A nanobody against a Devosia acyl carrier protein

A serine at the start of a helix, the one that in acyl carrier proteins typically bears the phosphopantetheine arm, is the landmark of this site. The target is an acyl carrier protein from Devosia, possibly just one domain of it, and the binder is a nanobody. Every structure and outcome here is computed, with no binding measurement behind it.

Target sequence: MATPVLEAIKHIVGDTLGLGARSEKLTASTPLLGHVPELDSLAVVQLAMAIEREFDLTIPDEDFGGELFETVGSLVAYVEARTGAALSVTA

Starting nanobody: QVQLVESGGGLVQAGGSLRLSCAASGITSSGYLLAWYRQDPGKQRALVARISSDGNTNYDDSVKGRFTISRDNAKNTVHLQMNSLKPEDTAVYYCNALELKRIIDYWGQGTQVTVSS

Predicted starting complex, target first:
Amino acid sequence: MATPVLEAIKHIVGDTLGLGARSEKLTASTPLLGHVPELDSLAVVQLAMAIEREFDLTIPDEDFGGELFETVGSLVAYVEARTGAALSVTA
Amino acid sequence: QVQLVESGGGLVQAGGSLRLSCAASGITSSGYLLAWYRQDPGKQRALVARISSDGNTNYDDSVKGRFTISRDNAKNTVHLQMNSLKPEDTAVYYCNALELKRIIDYWGQGTQVTVSS
């Protein structure tokens, strides 16, 4: 069973990279940057913009690096932290 | 510092073959996504072929079956084997490296490929 954020991220990744039916095989552990040849610097920007649009987020430059795009799960964790962090009490 | 040096371009008859090479210094095999682009006069650079760190490839439809990208991790080189060349393959070909950590593109100087009929 997948979370709503995971399902949205899978959809965005699949559409942005043109994966078609392959998008159904994506999981949180699926490696992205450096492993999927469709994911170049342009595609990274396009993916970030689609995520910002879907989740009403702004990804600051300091967060925009290779670790963010390492796996499907790293994108999911980022979005959940940003939506969850708005609701969280400080540590 | 990252440097990319292309070689192997030149003039060739239609139907012939060329092998482009790009020597990359200052990179690691796992830290960079490598590609070949082409630029026609008056146009923007367009992807020809790309190869991931684990060897997965992506090709422009116009070159599938004729061109093969490969990387030699021991030498930090990327190659483009160009077979069955056509006059429309005439362009300047550029080596590209995408640094995965910082998401920064590096470009070579380009090498001219000219295919005469």

Numbering runs sequentially along each chain and follows no antibody scheme. The target's serine is S41. The nanobody's CDR2 lies along the preceding loop, touching target G34, H35, P37 and D40, while CDR3 reaches target L33, S41, V44, F64, G65, G66 and F69. Each variant is compared with the baseline, the best design so far, which begins as the starting nanobody.

D105Q replaces the CDR3 aspartate that hydrogen bonds to target S41. The edit is predicted to be severely damaging, and the variant has no reliable docking. Glutamine can also hydrogen bond, so the serine may need the shorter reach or the charge of aspartate.

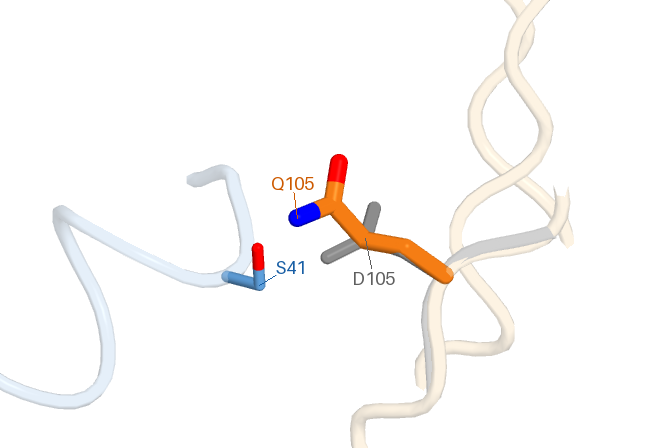
D105Q laid onto the baseline pose beside target S41, with the old side chain gray, the new one orange and target residues blue. Throughout, dashed lines are the polar contacts of just the one model drawn; a bond that most other predictions lack is treated as absent in the text.

I103Q changes the CDR3 residue that rests against target L33, S41, V44, F64, G65, G66 and F69. This is expected to hurt badly. No dependable pose emerges, probably because a polar amide is a poor substitute for hydrocarbon on such a greasy patch.

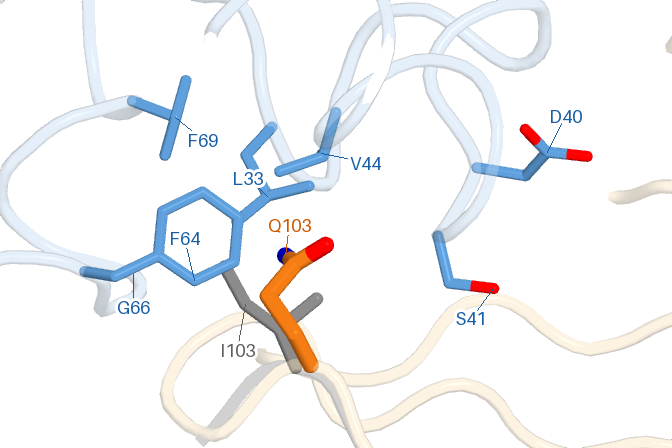
I103Q laid onto the baseline pose among target L33, V44, F64 and F69.

In CDR2, S52R puts arginine in place of a serine lying against target H35. The prediction is that this is very damaging, with the binder's placement left uncertain. A long, charged side chain may simply not fit so close to the loop.

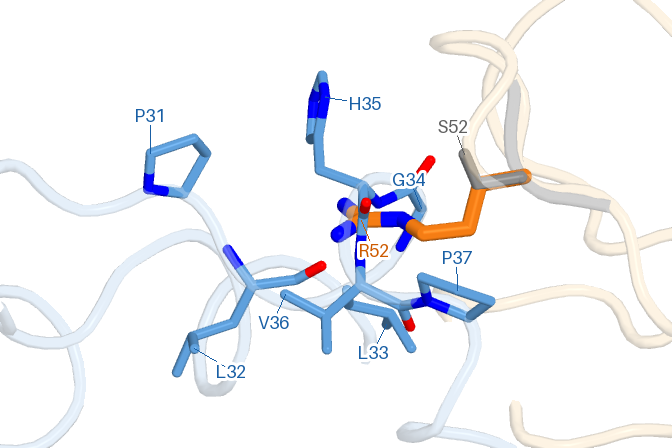
S52R laid onto the baseline pose along the target loop from P31 to P37.

D54T alters the CDR2 aspartate that both hydrogen bonds to target H35 and presses against it. Threonine is expected to hurt a great deal, and no trustworthy complex is modelled. Its hydroxyl presumably cannot stand in for a carboxylate beside the histidine ring.

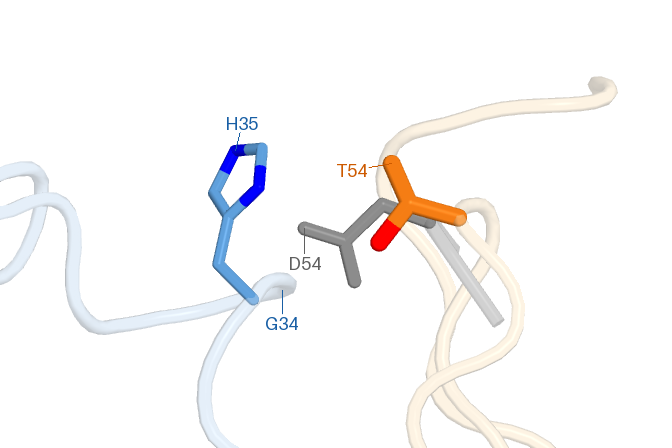
D54T laid onto the baseline pose near target G34 and H35.

D54E keeps the charge of that same H35 partner and lengthens it by one carbon. It is predicted to be strongly damaging. The docking is again unresolved, which suggests that reach matters here and charge alone is not enough.

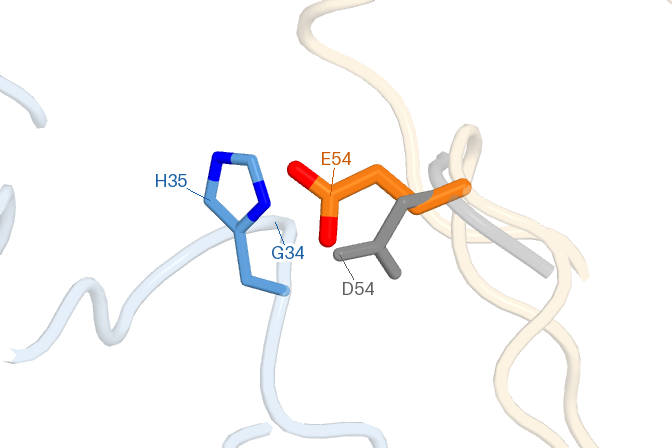
D54E laid onto the baseline pose near target G34 and H35.

S52D gives a carboxylate to the small residue that leans on target H35. This is expected to hurt, and it yields no convincing pose. With both charges faring worse than serine, the position probably suits something small and neutral.

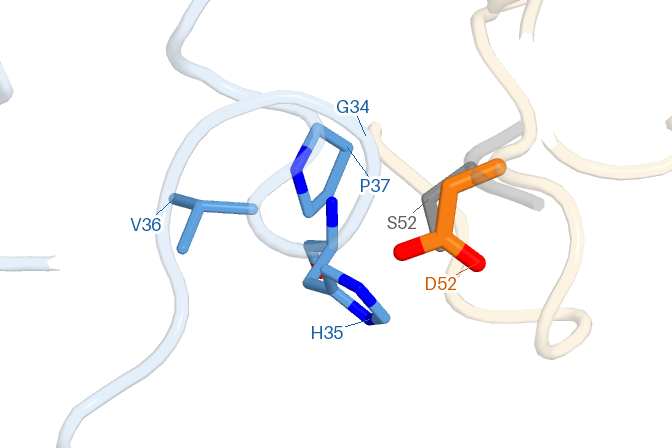
S52D laid onto the baseline pose beside target G34, H35, V36 and P37.

S53I replaces a CDR2 serine that makes two hydrogen bonds to the backbone of target G34, one from its own backbone and one from its side chain. The edit is predicted to be advantageous and joins the baseline. Isoleucine keeps the backbone bond and lies against G34 and H35, while framework Y37 gains a hydrogen bond to target D40. Covering the loop with nonpolar surface seems worth more than the lost hydroxyl.

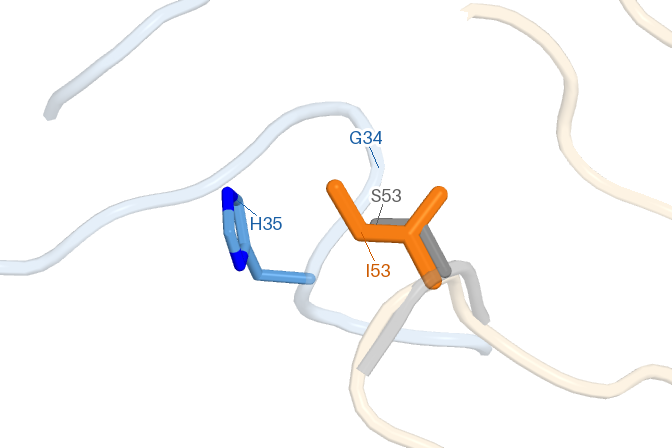
S53I beside target G34 and H35.

I103T shortens the CDR3 isoleucine on the patch around target L33, V44, F64 and F69, keeping its branch and adding a hydroxyl. The change is expected to hurt severely. As with glutamine, the model cannot place the binder with confidence, so branching apparently does not make up for lost hydrophobic bulk.

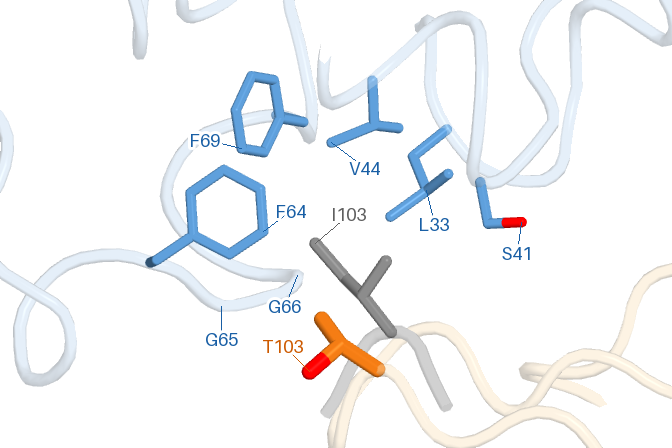
I103T laid onto the baseline pose among target L33, V44, F64 and F69.

I53D swaps the isoleucine covering target G34 and H35 for an acid. It is predicted to be highly damaging. The aspartate holds no consistent contact and the pose shifts: binder R50 loses its packing and salt bridge with target D40, and binder S52 leaves H35. A carboxylate is probably unwelcome against a backbone carbonyl that serine could bond to and isoleucine could cover.

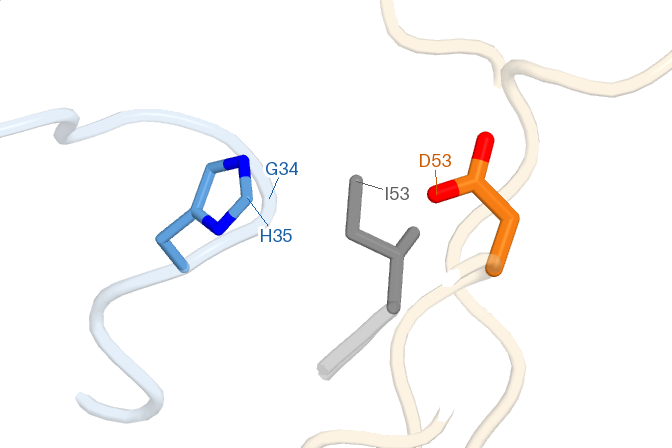
I53D near target G34 and H35.

D54E now lengthens the partner of target H35 in the baseline carrying I53. Here it is expected to hurt. Glutamate still bonds to the histidine and touches it, but binder I53 comes off H35 and the bond from binder Y37 to target D40 disappears. The extra carbon may preserve its own contact at the expense of others.

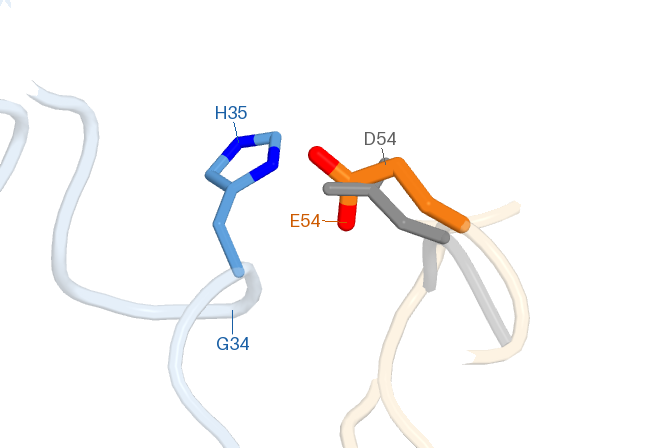
D54E in the I53 background, beside target G34 and H35.

L100V trims a CDR3 leucine that sits on target L33 and G34. This is expected to help, and valine is carried forward. It touches only L33, while binder Y37 loses its bond to target D40 and binder I103 no longer meets S41. These losses do not explain the gain, though a compact side chain may settle more easily against the loop.

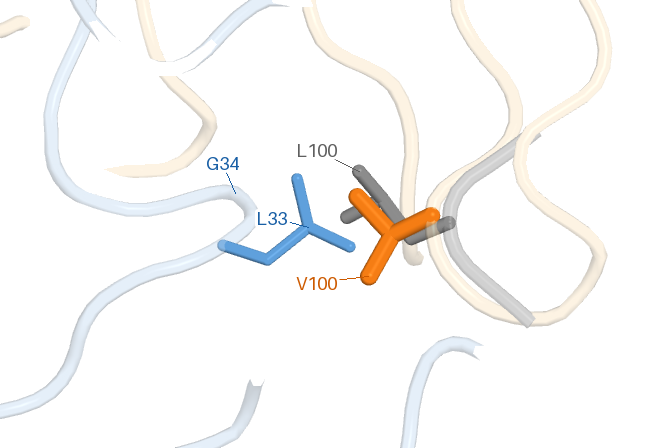
L100V beside target L33 and G34.

With I53 and V100 both in place, D54E again extends the aspartate bonded to target H35. The edit is predicted to be damaging. The histidine contacts survive, but binder N56 loses its hydrogen bond to the H35 backbone, consistent with a longer side chain disturbing the fit of CDR2.

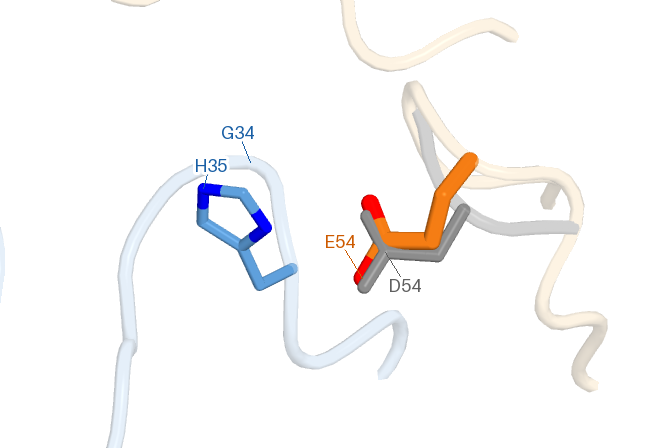
D54E in the I53 and V100 background, beside target G34 and H35.

L33P edits the nanobody's own L33, in CDR1, which only grazes target G34, P37, L39 and D40. Proline is predicted to be advantageous and enters the baseline. It rests on G34, and binder Y37 regains its bond to target D40. In exchange, binder R50 loses its salt bridge to D40, binder L98 its packing on D40, and binder N56 its bond to the H35 backbone. The contacts are a mixed account; a snugger fit or a stiffer backbone might be responsible.

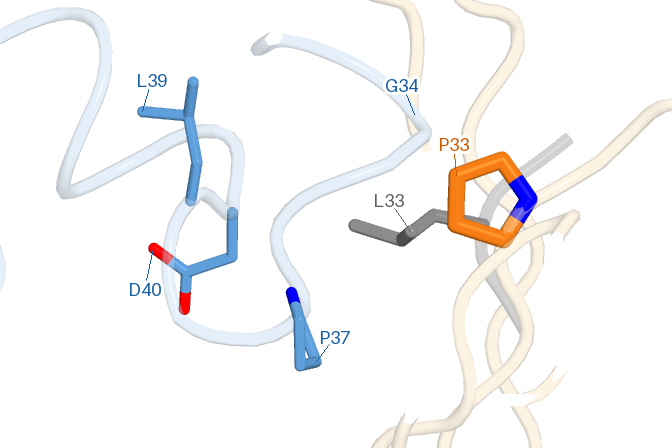
Binder L33P near target G34, P37, L39 and D40.

N58Y places an aromatic ring where a CDR2 asparagine touches target P37 and E38. It is predicted to be tolerated, with no clear gain or loss, so the baseline keeps asparagine. Tyrosine meets the same two residues, and binder S52 gains a hydrogen bond to the backbone of target H35. There seems to be room here but little reward for filling it.

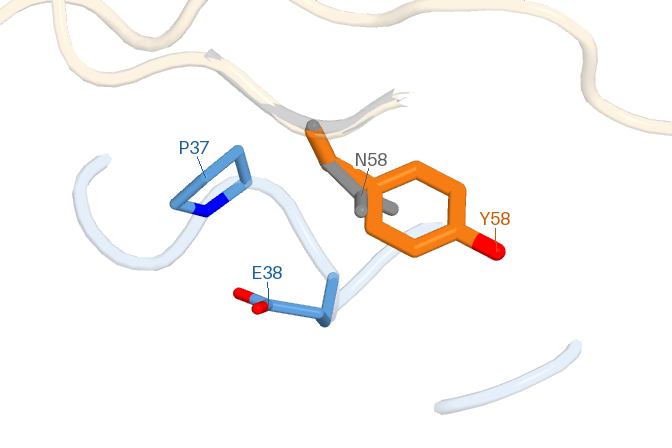
N58Y beside target P37 and E38.

L98S replaces a CDR3 leucine that by now just brushes target L33 and S41. The edit is expected to hurt greatly. Serine makes no lasting contact with the target, but so light a touch hardly accounts for the size of the effect. The leucine may be supporting the shape of CDR3 or shielding its neighbors from water.

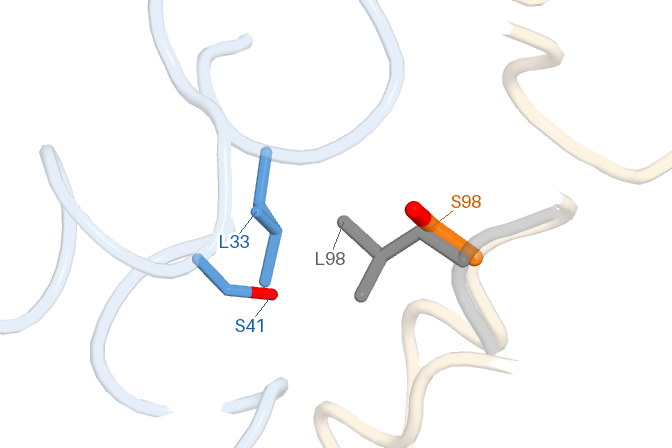
L98S near target L33 and S41.

D54A removes the carboxylate that bonds to target H35. This is predicted to be damaging. Alanine keeps no stable contact with the target, which fits the view that the histidine is best met by an acid of aspartate's length.

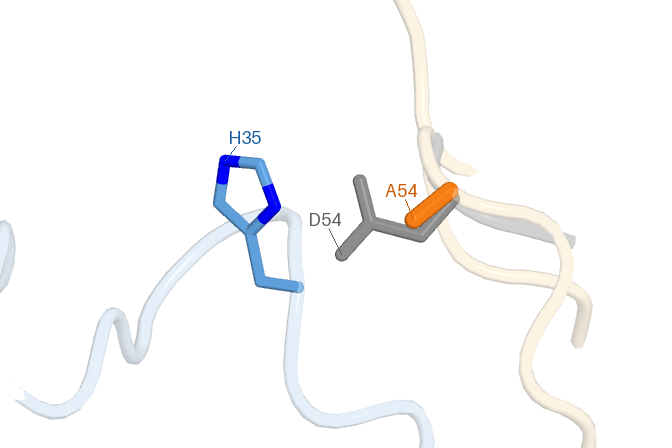
D54A near target H35.

The best design overall is L33P+S53I+L100V. It is predicted to be far better than the starting nanobody, and its interface is modelled with confidence.

Final nanobody: QVQLVESGGGLVQAGGSLRLSCAASGITSSGYPLAWYRQDPGKQRALVARISIDGNTNYDDSVKGRFTISRDNAKNTVHLQMNSLKPEDTAVYYCNALEVKRIIDYWGQGTQVTVSS

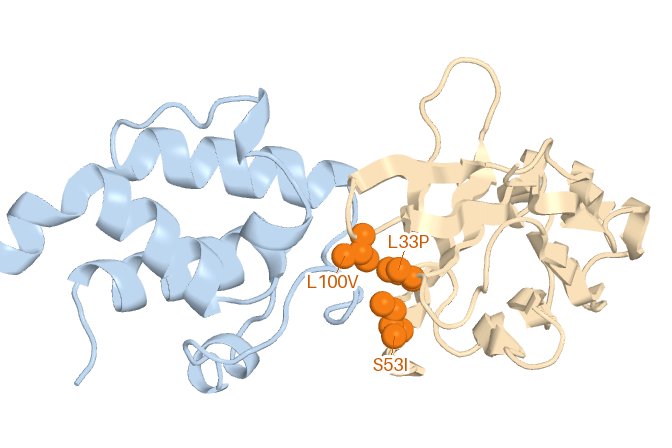
The whole final complex, with the target pale blue, the binder pale orange and the side chains that differ from the start as orange spheres.

The predictions favor a binder that covers the target's hydrophobic patch and meets its polar residues at just the right distance. In CDR3, that means isoleucine at 103 against target L33, F64, G65, G66 and F69, a compact valine at 100 on target L33, leucine at 98 despite its slight contact, and aspartate at 105 for target S41. Along the target's G34 and H35, they favor proline at binder position 33, a small neutral serine at 52, a nonpolar isoleucine at 53 and aspartate at 54.

Binder Y37 and R50 engage target D40, R50 and N56 meet target P37, and K101 pairs its backbone with target G66, although none of these was itself edited. Position 58 accepts asparagine or tyrosine. The predictions argue against polar replacements at 98 and 103, either charge at 52, an acid at 53, glutamine at 105, and trading the aspartate at 54 for alanine, threonine or even glutamate.